Designing a nanobody against a YciI family protein

The target was a YciI family protein from Silvimonas, possibly a single domain of it. The site comprised one face of a helix and the strands and loops beside it.

Target sequence: MRYLSVYTPDQQPQAGDVPCDEDNVRMGALIDEMVKAGVMLATDGLLPNSAADAQMHYHDGKLSVVDGPFAETKELIAGFAIIQVATKDEALYWNRRFMELAGPGRCDIRLMYDTSPMENFAAAAEAHA

Starting nanobody, numbered sequentially rather than by an antibody scheme: QVQLQESGGGLVQSGGSLRLSCAASRNISTIFMMGWYRQAPGNQRELVASIFSGGSTLYVDSVKGRFTISRDIAENTVYLQMNSLNPEDTAVYYCKGEQKIKGGFVAYWGKGTQVTVSS

Computed backbone of the complex, before any changes:
Amino acid sequence: MRYLSVYTPDQQPQAGDVPCDEDNVRMGALIDEMVKAGVMLATDGLLPNSAADAQMHYHDGKLSVVDGPFAETKELIAGFAIIQVATKDEALYWNRRFMELAGPGRCDIRLMYDTSPMENFAAAAEAHA
Amino acid sequence: QVQLQESGGGLVQSGGSLRLSCAASRNISTIFMMGWYRQAPGNQRELVASIFSGGSTLYVDSVKGRFTISRDIAENTVYLQMNSLNPEDTAVYYCKGEQKIKGGFVAYWGKGTQVTVSS
Repeated sequence: MRYLSVYTPDQQPQAGDVPCDEDNVRMGALIDEMVKAGVMLATDGLLPNSAADAQMHYHDGKLSVVDGPFAETKELIAGFAIIQVATKDEALYWNRRFMELAGPGRCDIRLMYDTSPMENFAAAAEAHA
Repeated sequence: QVQLQESGGGLVQSGGSLRLSCAASRNISTIFMMGWYRQAPGNQRELVASIFSGGSTLYVDSVKGRFTISRDIAENTVYLQMNSLNPEDTAVYYCKGEQKIKGGFVAYWGKGTQVTVSS
């Protein structure tokens, strides 16, 4: 089973916030454990709210774009991971481990298709051969 | 702040090899994630490979088996060994570092190094 886990911190980084070496070492150790267990498929971070960001809306045949930074947005995604697990409980276990290091916030843990639509087409074609 | 400086780019023939270096101004074992990204003309910047502060690595499928990300903690340097290069690998390659801070993450980028693969 593949899950998309998306982390939204309660607060964005503030001026004067500094890295903690111990937190970075512990986060790296967790990721190392996940990779060795075959759980971590992909992960990356997103930059804080900026002018490089945008929202695109499409309604009633009309398209509009709102450029960042988003003055009214309270819950910006900070990072994501795609994880491979056997059960939902395993997905919750790894996300709990992550949130204990990442800090107060929310992880949206969404079940993905077993494979991508293109991979599903390829698998179906081979099964018919 | 973390400063990143790439080196090792250049012109190489198809089937050849290059090794990119990214020197960091901080102990790289305290930088949560470092990685290589690339941007070809007319394309968006894409992830190539990542290395985490614990030493584990991840690769995108298009480079797996051809590229190897590695590090030397004593030199605060991350490497990208690129083998079996083809013209589709032509791009500006960027080093990225990412650190955990209170309330999120911050990213640092190098200026990029050009890799050109001739047919």

The nanobody's CDR1 and CDR2 lay along the target helix from D21 to V35, while CDR3 reached the loop from P13 to P19. All structures and effects on binding described here were computed, not measured in a laboratory. Each design was made from, and compared with, the current lead.

The edit K102R, in CDR3, had no expected effect on affinity. The lysine had only grazed target P13 and D17, whereas the arginine formed a salt bridge with D17. Binder F105 lost packing elsewhere, possibly offsetting this, and the edit was not kept.

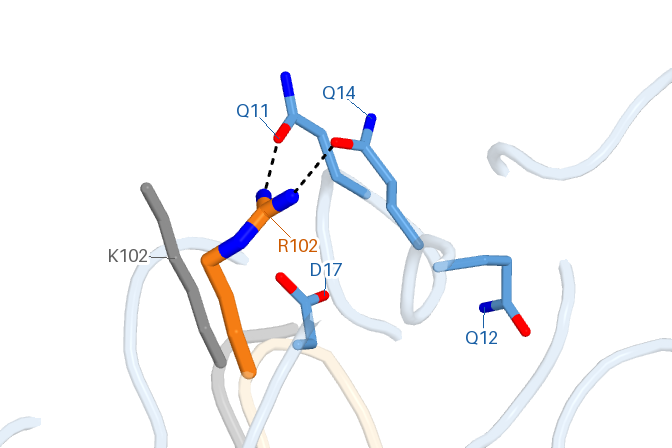
K102R near target Q12 and D17, with old side chains gray, new ones orange and target residues blue. In every panel, a dashed line is a polar contact in that particular model; the text counts only contacts that most of the models share.

With G103Y, also in CDR3, predicted binding went up. The glycine had scarcely reached the target loop around Q11. The tyrosine hydrogen-bonded to target Q11 and packed against it and target P104, suggesting that a large ring filled unused space. This design became the current lead.

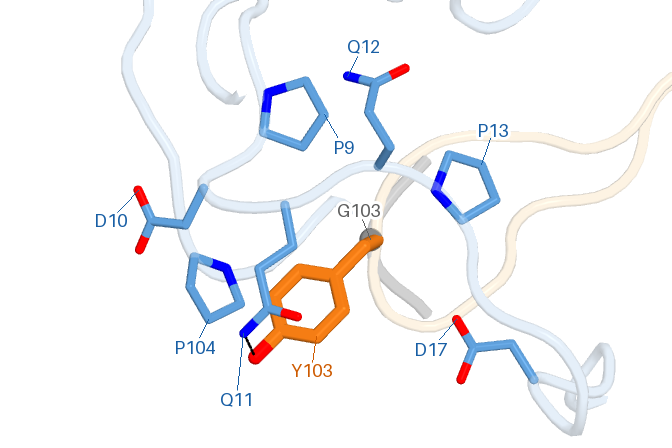
G103Y with target P9, Q11, P13 and P104.

After F52Y/I101R/F105L, the modelled binder held the target more loosely than the current lead did. In CDR2, Y52 kept target I31 but lost T43. In CDR3, R101 bonded to the backbone of target D17 but left P13 and V18, while L105 gave up the phenylalanine's packing on target Y7, A78 and F98. Lost nonpolar contact was a plausible cause.

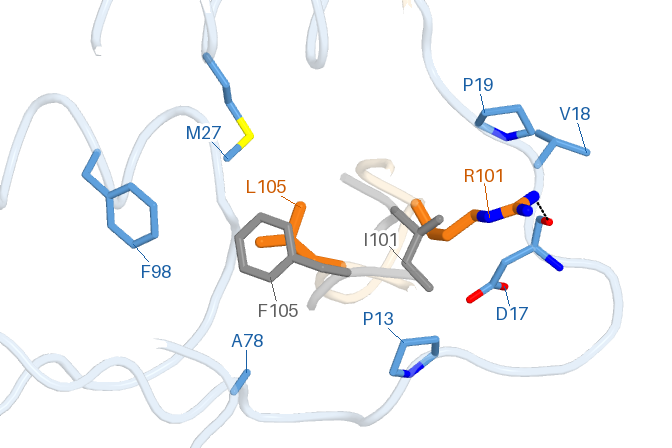
I101R and F105L with target P13, D17, P19, A78 and F98.

When it came to K100L, in CDR3, predicted binding stayed where it was. The leucine lost the lysine's hydrogen bond to the backbone of target L101 but added packing on target M27, apparently an even trade. Its own backbone still bonded to target N24. The edit was not adopted.

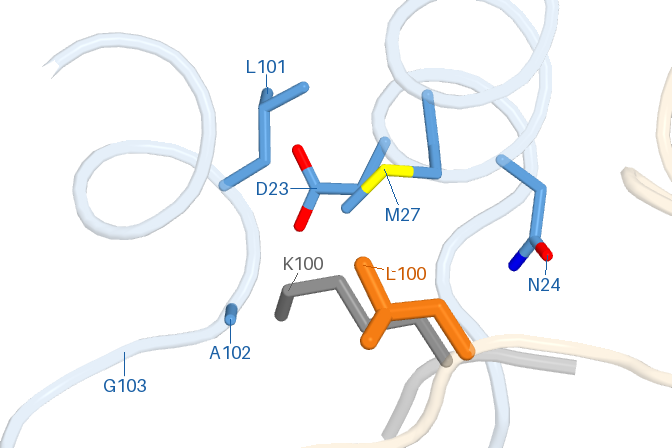
K100L with target N24, M27, L101 and A102.

For the CDR2 variant S56A/L58V, the computed strength of binding persisted. The alanine still packed on target D32 and V35 but lacked the serine's hydrogen bond to D32, and the shorter valine no longer reached V35. Neither lost contact seemed essential, and the lead was unchanged.

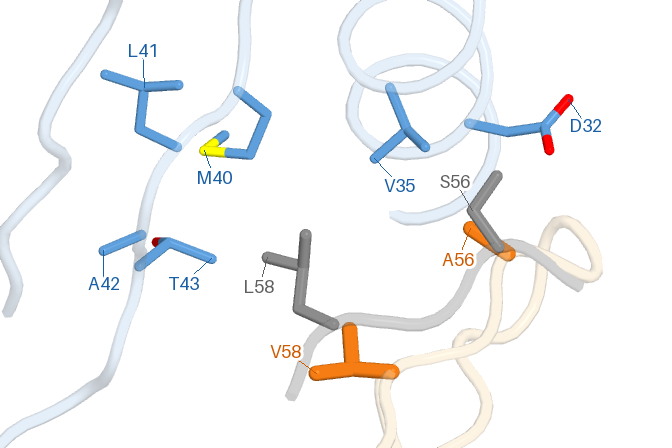
S56A and L58V with target D32, V35 and M40.

The expected effect of S53F/I101Y on affinity was detrimental. In CDR2, the phenylalanine replaced a hydrogen bond to the backbone of target N24 with packing on V25 and G28. The tyrosine kept target D17, V18 and P19 but lost P13, and binder Y103 lost its bond to target Q11. Either bulky ring could have been responsible.

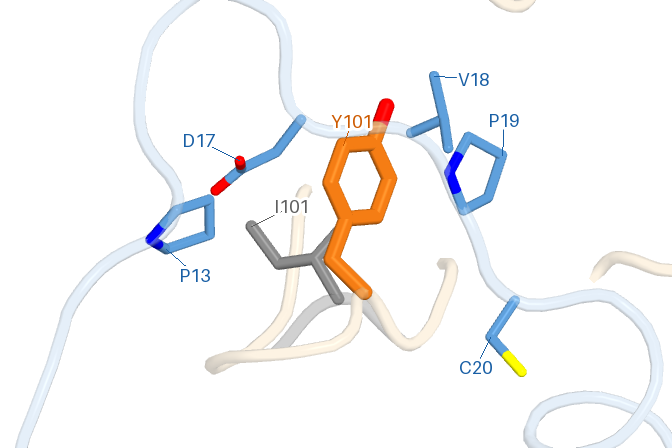
I101Y with target P13, D17, V18 and P19.

With F52Y alone, predicted binding stayed put, as did the lead. The ring again kept target I31 and lost T43, so the added hydroxyl appeared tolerable. This pointed to the CDR3 edits as the likelier trouble in F52Y/I101R/F105L.

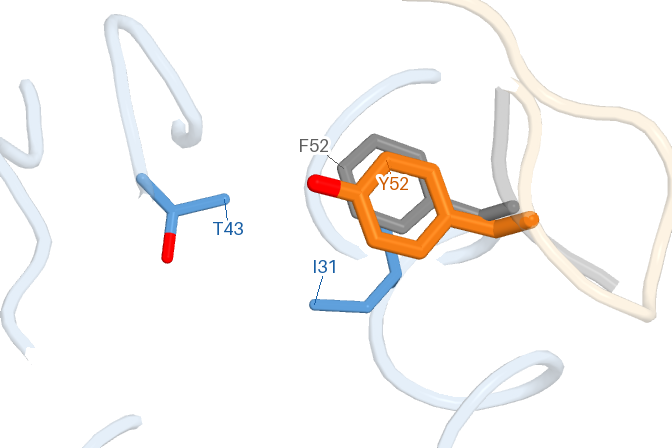
F52Y with target I31 and T43.

After F52Y/Q99D, the binder was predicted to hold on more tightly than the current lead. Y52 behaved as before. In CDR3, the glutamine had rested against target P19 and N24, and the shorter aspartate kept P19 while accepting a hydrogen bond from N24. Since F52Y alone was neutral, Q99D probably supplied the gain. Both edits were carried forward.

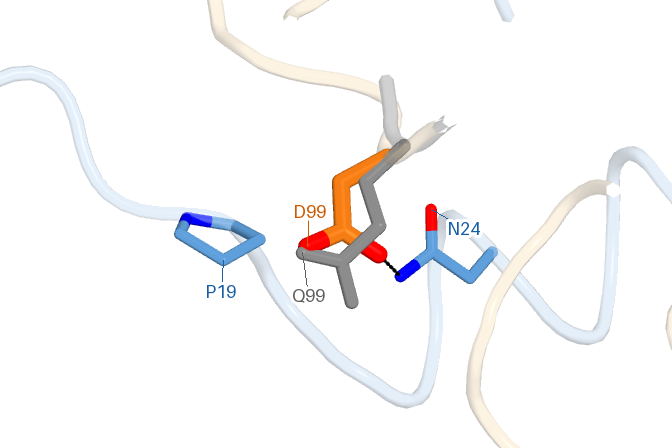
Q99D with target P19 and N24.

As for T30V, in CDR1, modelled binding remained where it was. The valine preserved the threonine's packing on target D21 and its backbone bond to N24, so the hydroxyl seemed dispensable. Added contact with target V25 brought no evident benefit, and the edit was left out.

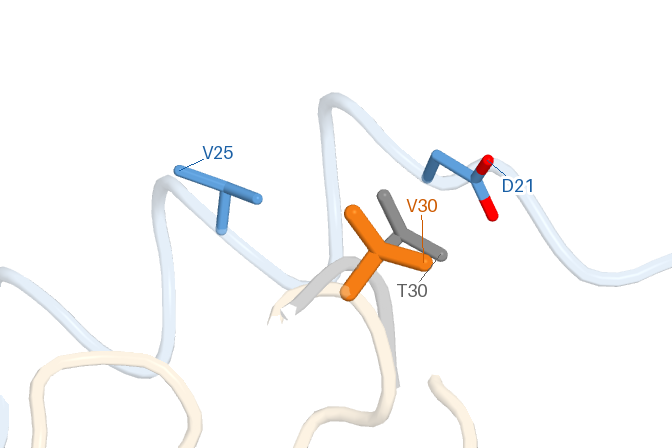
T30V with target D21 and V25.

For the T30V/I101V variant, predicted binding strength also held steady, leaving the lead in place. V30 repeated its contacts, while V101 packed on target D17 and V18 instead of the isoleucine's P13, D17 and P19. A slightly smaller branched side chain apparently sufficed against this loop.

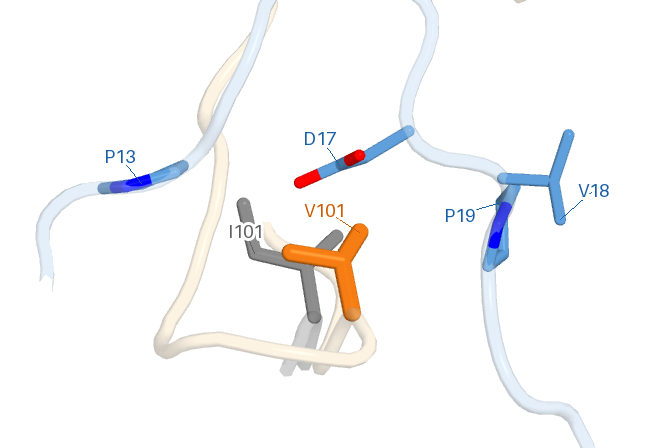
I101V with target P13, D17, V18 and P19.

The computed effect of T30S/D99E/I101A on affinity was strongly detrimental. The serine lost the backbone bond to target N24. The longer glutamate also lost its bond to N24 and brought its charge near the acidic target D21, while the alanine only brushed target D17. Repulsion and lost packing may both have contributed.

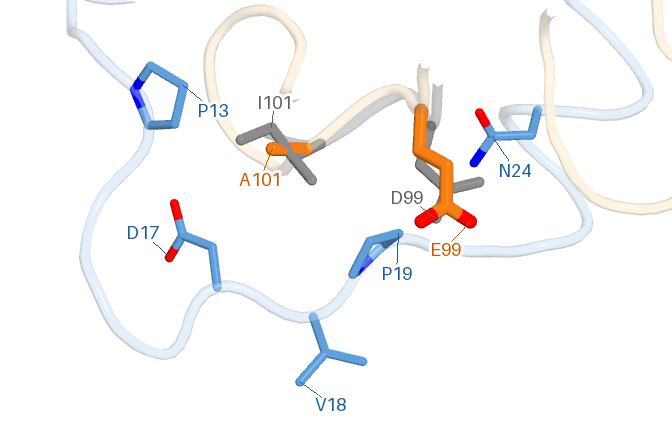
I101A and D99E with target P13, D17, P19 and N24.

With G104I, in CDR3, predicted binding fell sharply. The glycine had hardly met target P9, and the isoleucine gained packing on target P13, so the contacts did not explain the fall. The loop may need a backbone shape that glycine allows and a branched residue resists.

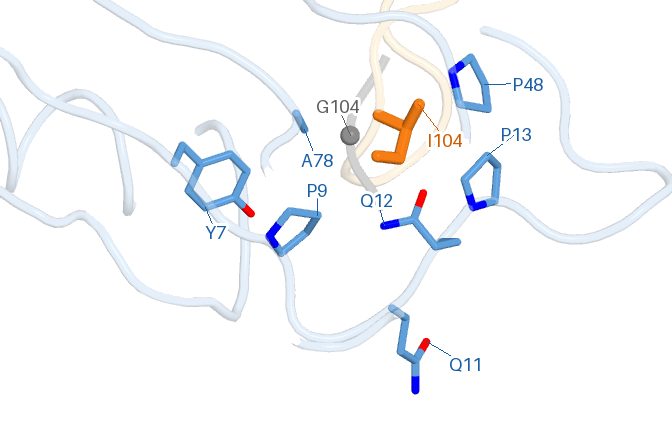
G104I with target P9, Q11 and P13.

After T30V/D99N/Y103G, the modelled binder held on far more loosely than the current lead. V30 behaved as when it was neutral, and the asparagine still bonded to target N24, but the glycine surrendered the tyrosine's hold on target Q11 and P104. Given the earlier gain from G103Y, this reversal was the main suspect, although losing the charge at binder position 99 could also have mattered.

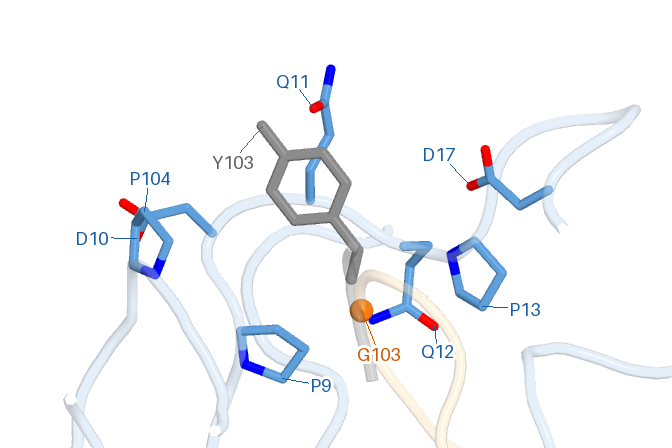
Y103G with target P9, Q11, P13 and P104.

When it came to I101F/Y103F, predicted binding got worse. F101 exchanged target P13 for V18. F103 still packed on target Q11 but, lacking a hydroxyl, could not bond to it, and it lost target P104. The two effects could not be separated, though this was another setback involving a ring at binder position 101.

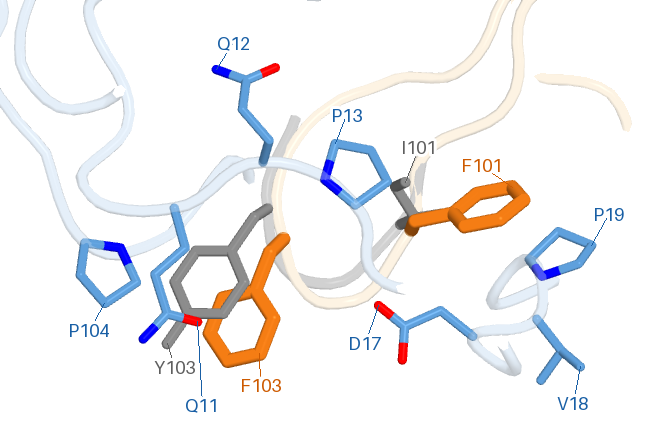
I101F and Y103F with target Q11, P13, V18 and P104.

For the K100R variant, the expected strength of binding shrank. The arginine kept target N24 and M27 but lost the lysine's packing and hydrogen bond at target A102. Since leucine had been tolerated without a side-chain bond, the broad guanidinium group may simply have fitted poorly.

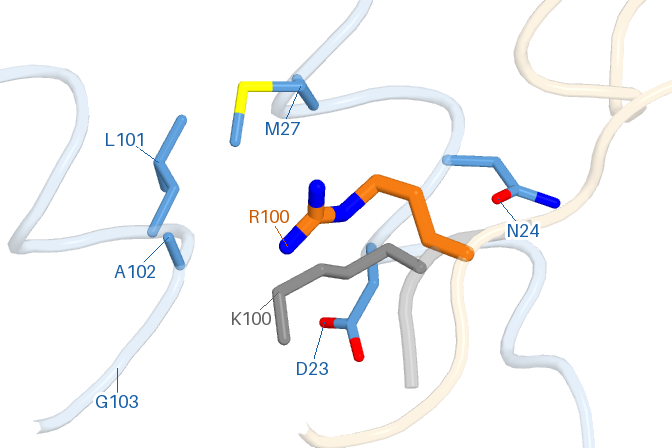
K100R with target N24, M27 and A102.

The predicted effect of S56G/K100L/K102R on affinity was beneficial. The glycine shed the serine's side-chain contacts with target D32 and V35, retaining a backbone bond to D32. L100 kept target N24 and M27 but lost A102, and R102 only skimmed target P13 and D17. These contacts offered no clear explanation. K100L and K102R had each been neutral on earlier leads, but S56G was never tested alone, so the credit belonged to the combination, which became the current lead.

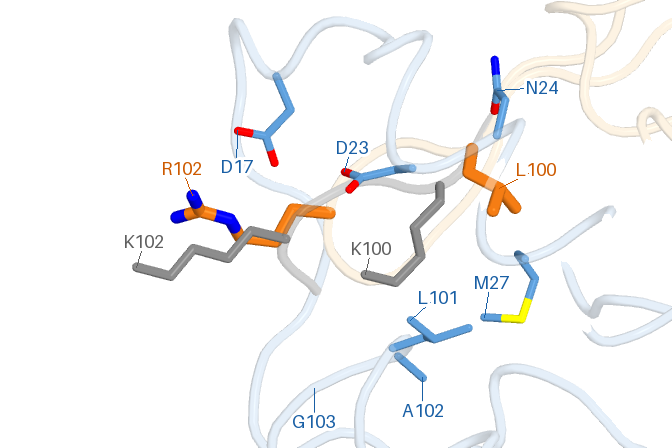
K100L and K102R with target D17, N24, M27 and A102.

With G56N, predicted binding dropped steeply. The asparagine bonded to target D32 and packed on D32 and V35, but the glycine's backbone bond disappeared, and binder L58 lost target V35 and M40. Serine and alanine had been accommodated here, so the larger side chain may have displaced CDR2 from the helix.

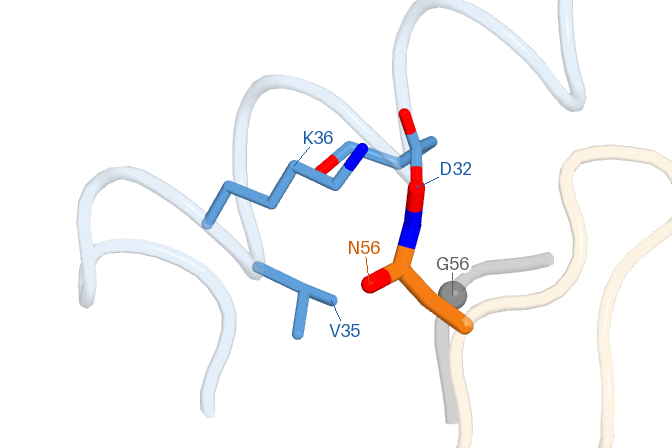
G56N with target D32, V35 and K36.

The best design overall therefore carried F52Y/S56G/Q99D/K100L/K102R/G103Y. It was predicted to bind far better than the starting nanobody, with a confidently modelled interface.

Its sequence: QVQLQESGGGLVQSGGSLRLSCAASRNISTIFMMGWYRQAPGNQRELVASIYSGGGTLYVDSVKGRFTISRDIAENTVYLQMNSLNPEDTAVYYCKGEDLIRYGFVAYWGKGTQVTVSS

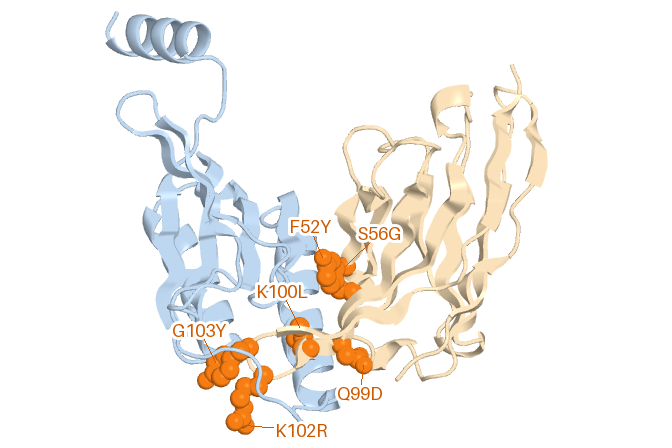
The final complex, with the target pale blue, the binder pale orange and side chains that differ from the start as orange spheres.

Against this target, the predictions favored surrounding the helix residue N24 with hydrogen bonds, from the backbones of binder T30 and L100 and the side chains of S53 and D99. Nonpolar packing came from binder F32 and Y52 on target I31, L58 on target V35 and M40, and F105 on target G45 to L47. In CDR3, they favored aspartate at 99, leucine or lysine at 100, isoleucine or valine at 101, tyrosine at 103 against the target's P9 to P13 stretch, and glycine at 104. Position 56 in CDR2 was best kept small.

The clearest edits to avoid were G56N, K100R and G104I, each unfavorable alone. Aromatic residues, arginine or alanine at binder position 101, glutamate at 99 and removal of the tyrosine at 103 were also disfavored, though only in combination with other edits.